# Side-chain replacements in a minibinder against a bacterial GNAT acetyltransferase

The target is a bacterial protein containing an acetyltransferase (GNAT) domain. Its site spans helices, strands and loops, and mixes acidic patches with exposed nonpolar side chains.

Target sequence: MMIYRELYLDEINPELFSNFQRRQNVTKCFRKVDGEWLIKDIAFVDDWAEQEYEELNEYLKNTITTNGLVVGAFVDGKLKGFASIEATLFGKHNQYMDLSNIHVSQDLRGKGIGKELFQRAKAYAKKHGAQKLYISAHSAIESQAFYRAMGCVEAEEYSKEHVEKEPCDCQLECRL

Starting binder, 78 residues: MLDLTEDEMKEIARRHLPEIREAVERQGGNGKIALNRAARELVKEIFGLEDEELDKDTMSQGREIVKHAKRLIYEAQQ

Folding the sequences together gives this model.
Amino acid sequence: MMIYRELYLDEINPELFSNFQRRQNVTKCFRKVDGEWLIKDIAFVDDWAEQEYEELNEYLKNTITTNGLVVGAFVDGKLKGFASIEATLFGKHNQYMDLSNIHVSQDLRGKGIGKELFQRAKAYAKKHGAQKLYISAHSAIESQAFYRAMGCVEAEEYSKEHVEKEPCDCQLECRL
Amino acid sequence: MLDLTEDEMKEIARRHLPEIREAVERQGGNGKIALNRAARELVKEIFGLEDEELDKDTMSQGREIVKHAKRLIYEAQQ
């Protein structure tokens, strides 16, 4: 049984991710070279260990305590997807809210969970006064294909904070 | 034990930029987790440290080296 719902602070604990598989096989990534986005052969396997989940827990707690949203996708009571949206409006015209995390457990990918989470993130951002979502997105071609399918384009206004902290990411936006 | 000056950290970032860039790329989309993971990988690989040797000051210096490398990557894209 699939349930999508908001997570609360007391649910952000080590057990929350006990059935979650954050593993990504990447073969190619976008790189910005002389102002142009080029596809490069950059192969790796990204797999989170216990330490990354501990850091994620602290991140998600901070999202909630700063009045953001964490939405989860539960399959048979087990977390299999989540997204986090930060509450702070930013940009020259306060047009943006940040989609700070969106992940689907490897064993449940390809089932529309990412799309549903993204749609809920958009609805939340719109309800709370944003005109666009902002995404500092992983440069892997699979990630970029997902965001393009969701209607994302290159951000018109780059966030200085994100470009400095995540210079390898693609800076995207999505109209709400 | 790491006890690096700011100039030494900047030089290490320049010298090892390709390796640090790959670590940053692997964990994109969540800058804080990526920073900490890249810092751990950096100090272990470049300085030969084990997990037991990663004290607060060592990790802080690793994070600063990664931040310098990120600035170099950002500047190269302008």

At the start, binder helix 1 lies against target R31, F44, H138 and C168. Helix 2 faces the target's acidic D46, E52 and E55, and helix 3 covers target V163 to C168. All structures and outcomes are computed rather than measured, with each effect drawn from a comparison of modelled interfaces. Every variant is made from, and compared with, the working design, meaning the best binder so far. Replacements are always in the binder.

## 1. G28F+K32E

Binder G28, in the loop after helix 1, grazes target H138, while K32 in helix 2 has no steady partner. The pair is predicted to boost binding and is carried forward. F28 rests against target R22, Q24, V26, F44, D46 and H138, whereas E32 only brushes target E55. Binder N30 gains a hydrogen bond to the target S100 backbone, and binder R40 loses its salt bridges. The added packing may explain the gain, though neither replacement is tested alone.

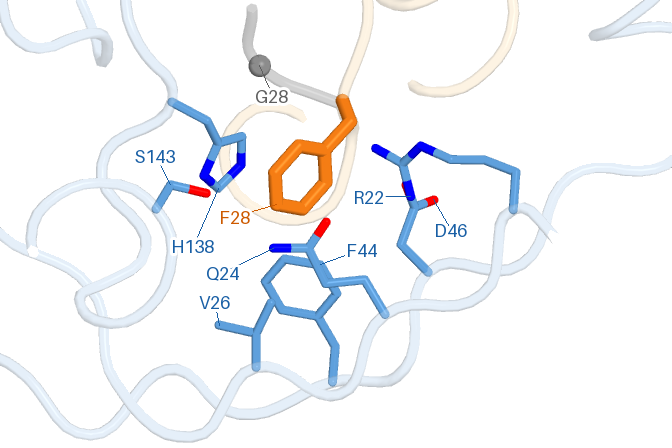
G28F is shown with the old residue in gray, the new in orange, and target residues, including R22, F44 and H138, in blue. Dashes in these pictures mark polar contacts in a single prediction; the text counts only contacts that most of the models share.

## 2. R26F+F28Y

Binder R26 in helix 1 leans on target F44, and F28 occupies the neighboring patch around target R22 and H138. Predicted binding diminishes sharply. The model finds no reliable placement for the binder, so contacts cannot distinguish the cost of losing the arginine from that of adding a hydroxyl to the ring.

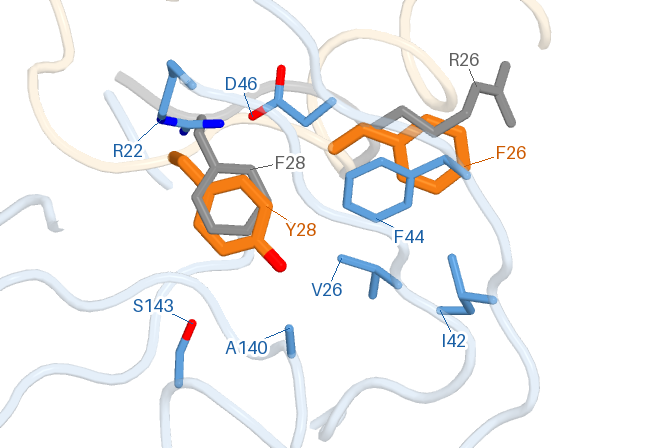
R26F+F28Y is shown with target R22, I42, F44 and D46.

## 3. A23S+F28G+K70M

Binder A23 in helix 1 makes no lasting contact, and F28 covers the patch around target F44. In helix 3, K70 hydrogen-bonds to the target K165 backbone and touches P167. This variant is predicted to diminish binding greatly. It has no dependable bound arrangement. Removing both a ring and a hydrogen-bond donor could be responsible, but their shares are unknown.

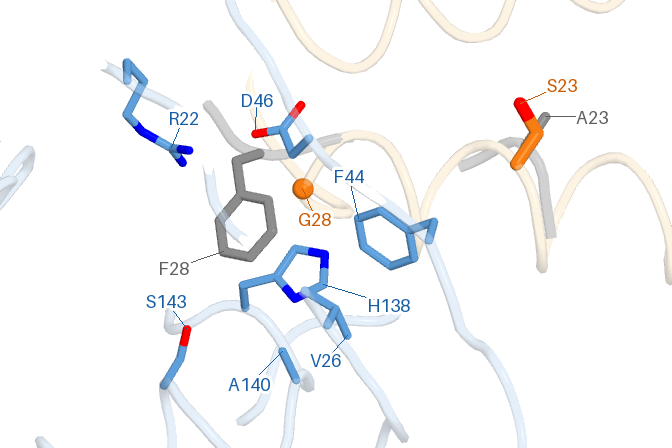
A23S+F28G is overlaid on the working design's pose, near target R22, F44 and H138.

## 4. F28G+E32P

Binder F28 contacts target F44, H138 and their neighbors, while E32 lightly touches target E55. Together the replacements strongly diminish predicted binding, and the binder's position becomes uncertain. Proline restricts the backbone and might disturb the start of helix 2, although its effect cannot be separated from that of the glycine.

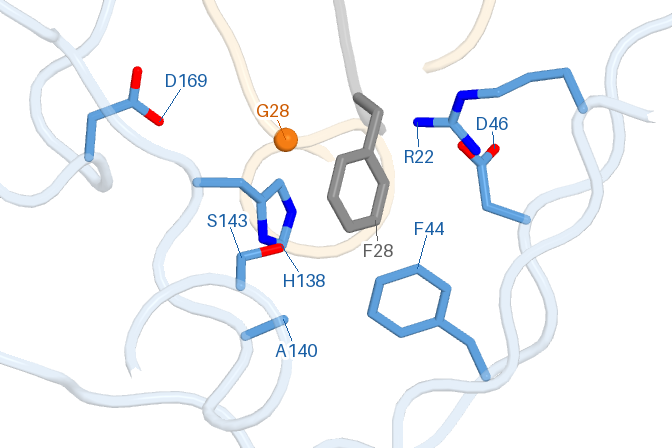
F28G is superimposed on the working design's pose, with target R22, F44, D46 and H138.

## 5. N36T+K70M

In helix 2, binder N36 hydrogen-bonds to target E55, and in helix 3, K70 bonds to the target K165 backbone. Binding is predicted to diminish substantially. T36 lies against target Q51 and E55, and M70 against target K165 and P167, but neither hydrogen bond survives. Binder N30 also loses its bond to target S100. Methionine cannot donate a side-chain hydrogen bond as lysine does, which plausibly contributes.

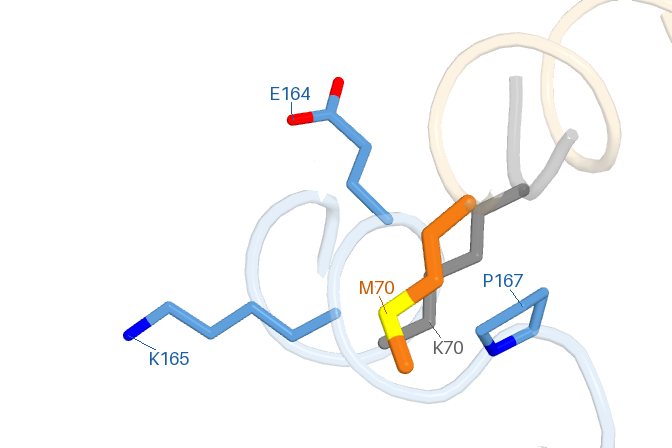
K70M is shown beside target E164, K165 and P167.

## 6. R21P+N30M+E32V

Binder R21 sits against the similarly charged target R31. Loop residue N30 touches target Y59 and bonds to the S100 backbone, while binder E32 skims target E55. The combination severely diminishes predicted binding and yields no trustworthy pose. A proline within helix 1 and the loss of the asparagine amide are both possible causes.

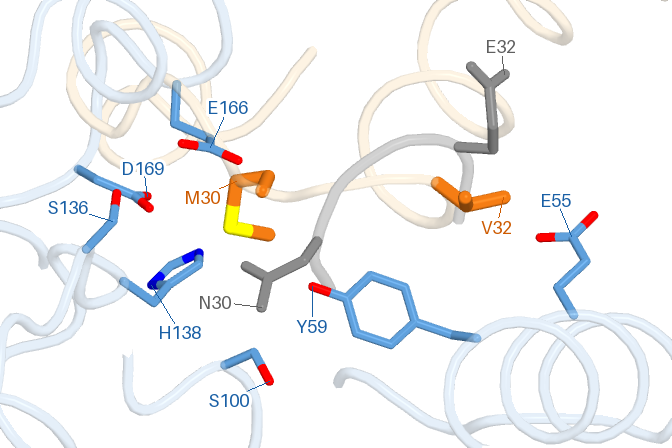
N30M+E32V is laid onto the working design's pose, near target E55, Y59 and S100.

## 7. F28G+L54I

Binder F28 lies on the patch around target F44, whereas L54, in the loop after helix 2, has no regular contact. The variant is predicted to diminish binding by a wide margin. No placement is reliable enough to interpret. Lost ring packing may matter in this sequence, but the branched isoleucine could also alter its own loop.

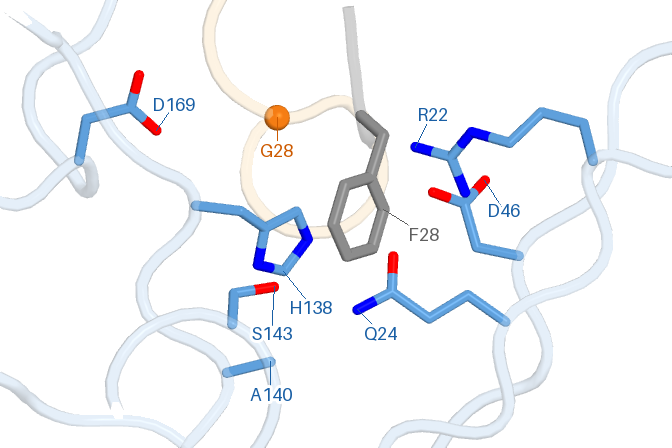
F28G is shown among target R22, Q24, D46 and H138.

## 8. E22L

Binder E22 in helix 1 makes only glancing contact with target R31. Leucine here is predicted to boost binding, and it joins F28 and E32 in the working design. L22 settles against target I42. The gain belongs to this lone replacement, probably because a nonpolar side chain suits the isoleucine better than a carboxylate does.

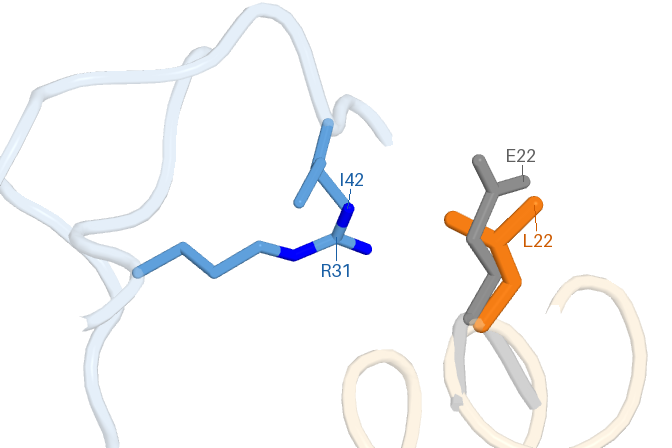
E22L is shown with target R31 and I42.

## 9. F28G+N36T

Binder F28 covers the target surface around R22, F44 and H138, and binder N36 hydrogen-bonds to target E55. The pair boosts predicted binding, so both replacements are kept.

T36 retains the bond and nestles against target Q51, E52 and E55. G28 makes little contact, but the binder G29 backbone now bonds to target D169, binder N30 to target Y59, and the binder E25 backbone to target R31. Binder R21 and L22 lose their contacts. The ring is thus dispensable in this background, perhaps because a flexible loop forms polar contacts instead. Both replacements appeared earlier in unfavorable variants, which suggests that the accompanying residues matter.

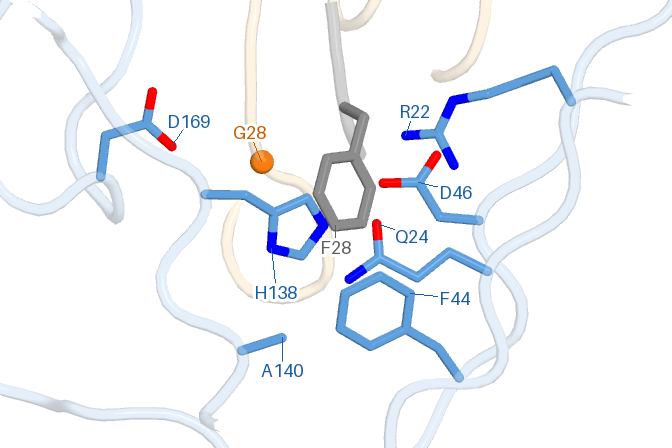
F28G is shown near target R22, D46, H138 and D169.

## 10. R26M+G28N

Binder R26 rests on target F44, and G28 brushes target D46, H138 and D169. Predicted binding is greatly diminished. M26 still touches target F44, and N28 adds a hydrogen bond to target H138, while binder N30 loses its bond to target N101. A disturbed loop is possible, but these contacts do not explain so large a loss.

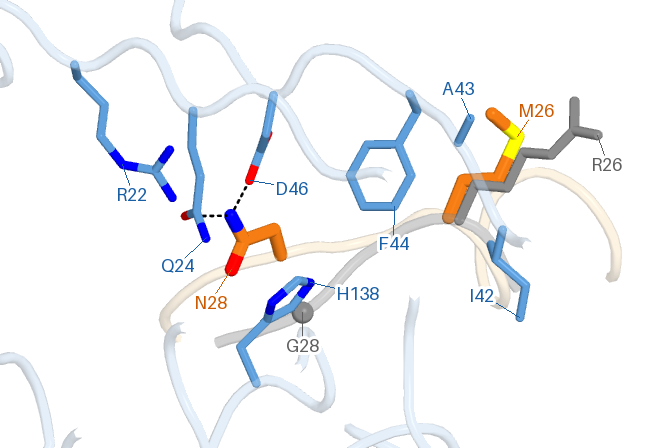
R26M+G28N is shown with target I42, F44, D46 and H138.

## 11. Q27V+E32I+R37K

Binder Q27 grazes target F44, H138 and C168. E32 lies on target Y59, near E55, and forms a salt bridge with target K165. Binder R37 pairs with target D46 and also contacts V45, D47 and E52. The set is predicted to diminish binding. K37 preserves the arginine's contacts and adds a bridge to target D47, while V27 remains peripheral. I32 keeps target Y59 but gives up the salt bridge, and binder N30 and T36 lose hydrogen bonds. These polar losses may outweigh the added bridge.

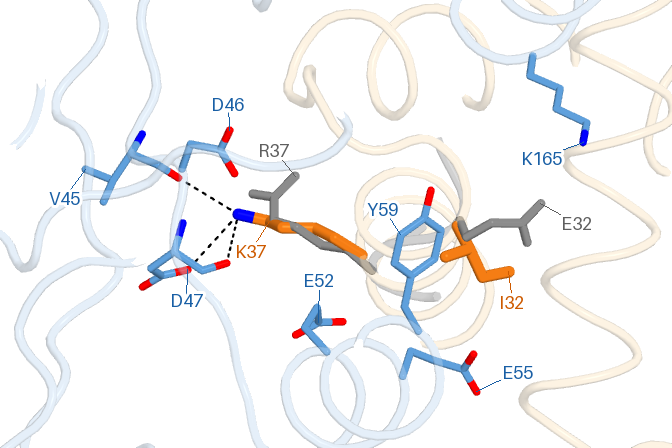
E32I+R37K is shown with target D46, D47, E52, Y59 and K165.

## 12. G29V+R40I

The backbone of binder G29 bonds to target D169. In helix 2, R40 touches target A49 and Q51 and pairs with E52. Replacing both is predicted to diminish binding steeply, and no convincing complex emerges. Valine may exclude a loop shape open to glycine, and isoleucine cannot complement the acidic surface.

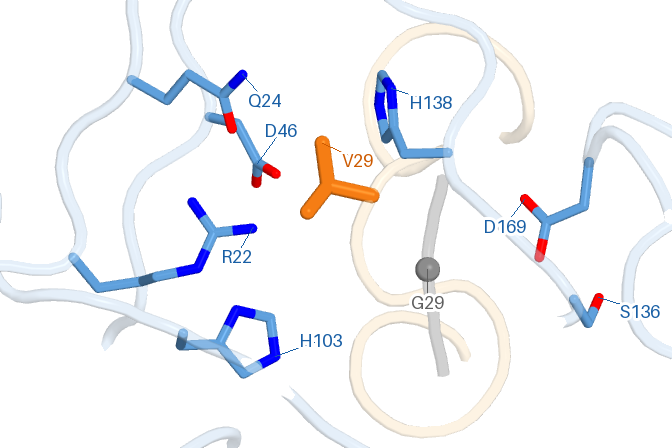
G29V is shown near target H103, H138 and D169.

## 13. E32A+T36N

Binder E32 contacts target Y59 and K165, while T36 fits against target Q51 and E52 and bonds to E55. Here predicted binding diminishes markedly. The binder shifts, leaving A32 on target Y59 and N36 against target E55 without a hydrogen bond. Binder N30 loses its bond to target Y59 and its packing against N101. Relieving the charge repulsion near target E55 apparently does not compensate for the altered seating of helix 2.

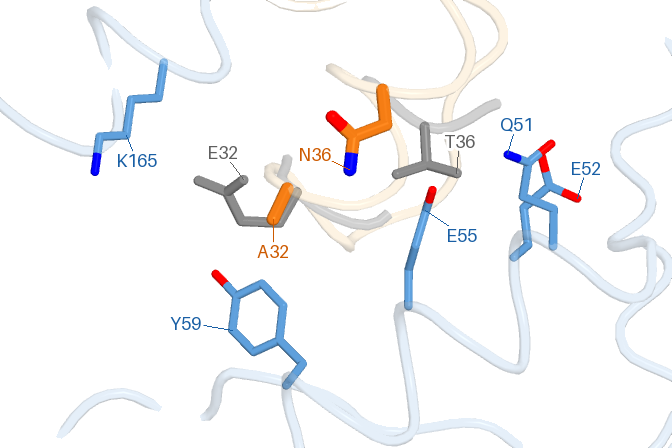
E32A+T36N is shown with target Q51, E52, E55, Y59 and K165.

## 14. N30L+D51Y

Binder N30 hydrogen-bonds to target Y59, N101 and the S100 backbone. In the loop after helix 2, the backbone of binder D51 bonds to target Q51. The variant is predicted to diminish binding heavily. L30 touches target W48 and N101 without hydrogen bonds, and Y51 has no persistent contact. Binder G29 and G31 also lose backbone bonds to target D169 and E166. Nonpolar packing seems a poor substitute for this network, although the tyrosine may share the blame.

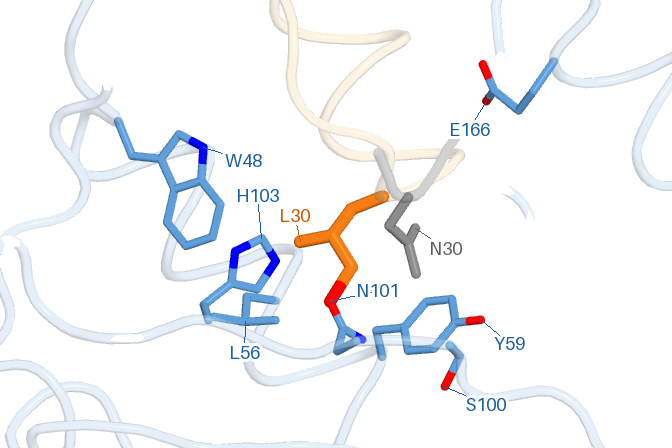
N30L is shown among target W48, Y59, S100 and N101.

## 15. G28H+M59H

Binder G28 lightly contacts target D46, H138 and D169, and M59 in helix 3 leans on target Q51. The histidines greatly diminish predicted binding. H59 keeps the contact with target Q51, and H28 reaches target F44 and bonds to H138. However, binder G29 and N30 lose their bonds to target D169 and S100. As in variant 10, a new bond at position 28 may come at its neighbors' expense.

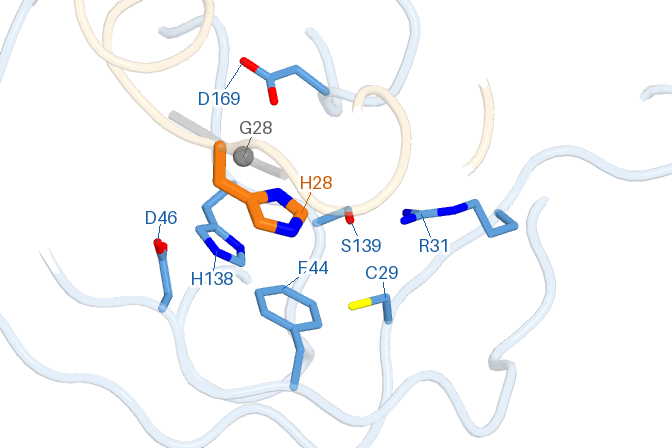
G28H is shown beside target F44, H138 and D169.

## 16. E19R+R21Q+E50T

Binder E19 and R21 lie in helix 1 and E50 in the loop after helix 2, and none steadily contacts the target in the working design. These replacements are predicted to boost binding and are retained. Q21 meets target R31, while R19 and T50 remain without partners. Binder L22, V24 and E25 gain packing against target I42, C168 and C29, respectively, although binder E25, G29 and N30 lose hydrogen bonds. Neutral glutamine may approach target R31 more easily, and a less negative binder may suit the acidic site, but no replacement is isolated.

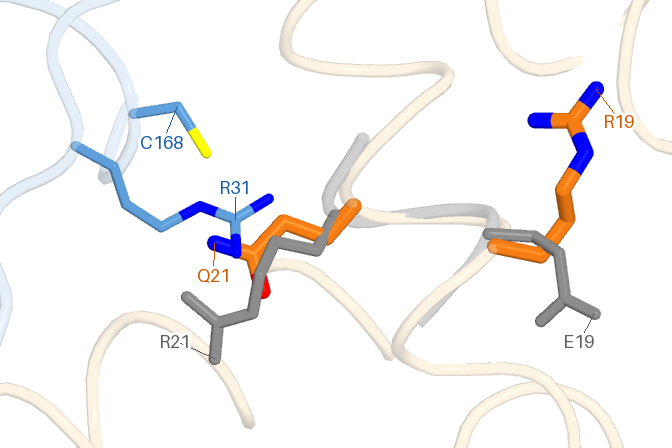
E19R+R21Q is shown near target R31 and C168, with the previous binder laid onto the new pose.

## 17. E32Y+T36Y+R37N

Binder E32 touches target E55 and Y59, and binder T36 bonds to target E55. R37 forms a salt bridge with target D46 and bonds to the D47 backbone. Binding is predicted to diminish drastically, with no well-defined pose remaining. The bulky rings might crowd helix 2 against the target, while the short, neutral asparagine cannot maintain a salt bridge.

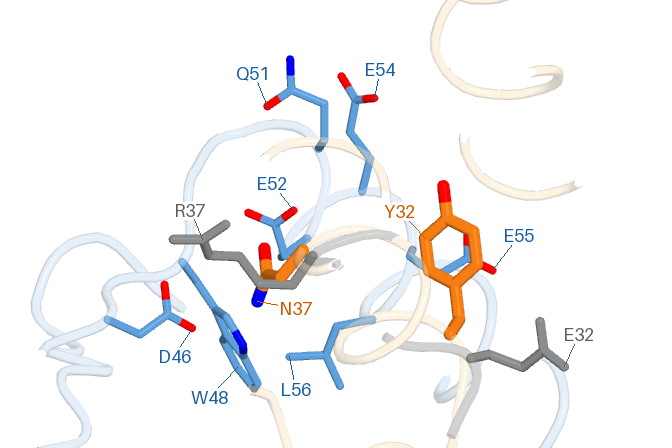
E32Y+R37N is overlaid on the working design's pose, with target D46, E52 and E55.

## The final design and what the target favors

Variant 16 is the best design overall. It carries E19R+R21Q+E22L+K32E+N36T+E50T, with position 28 back at glycine, and is predicted to boost binding greatly over the start, with a confidently modelled interface.

Final binder: MLDLTEDEMKEIARRHLPRIQLAVERQGGNGEIALTRAARELVKEIFGLTDEELDKDTMSQGREIVKHAKRLIYEAQQ

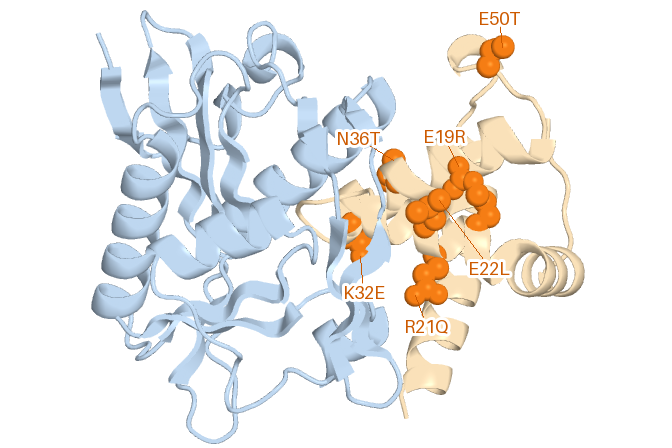
The final complex is shown with the target in pale blue, the binder in pale orange, and side chains that differ from the start as orange spheres.

On binder helix 1, the predictions favor nonpolar leucine at 22 beside target I42, the only replacement tested alone. They also support a neutral polar residue at 21 beside target R31, which pairs with binder E25, and arginine at 26 against target F44.

In the following loop, they favor glycine at 29 and asparagine at 30, which hydrogen-bonds to target Y59 and the S100 backbone. Position 28 depends on context: phenylalanine is favored in the earlier designs, and glycine alongside binder L22 and T36.

On helix 2, the preferred pattern is glutamate at 32, a compact threonine at 36 bonding to target E55, and arginines at 37 and 40 facing target D46 and E52. On helix 3, it is lysine at 70, donating a hydrogen bond to the target K165 backbone. Binder I33, I73 and Y74 supply packing but remain untested.

The predictions disfavor variants that put proline in the contacting helices, add bulky rings at 32 and 36, or exchange the polar side chains at 26, 30, 40 and 70 for nonpolar ones. These cautions come from combined replacements, so each is less certain for any one position.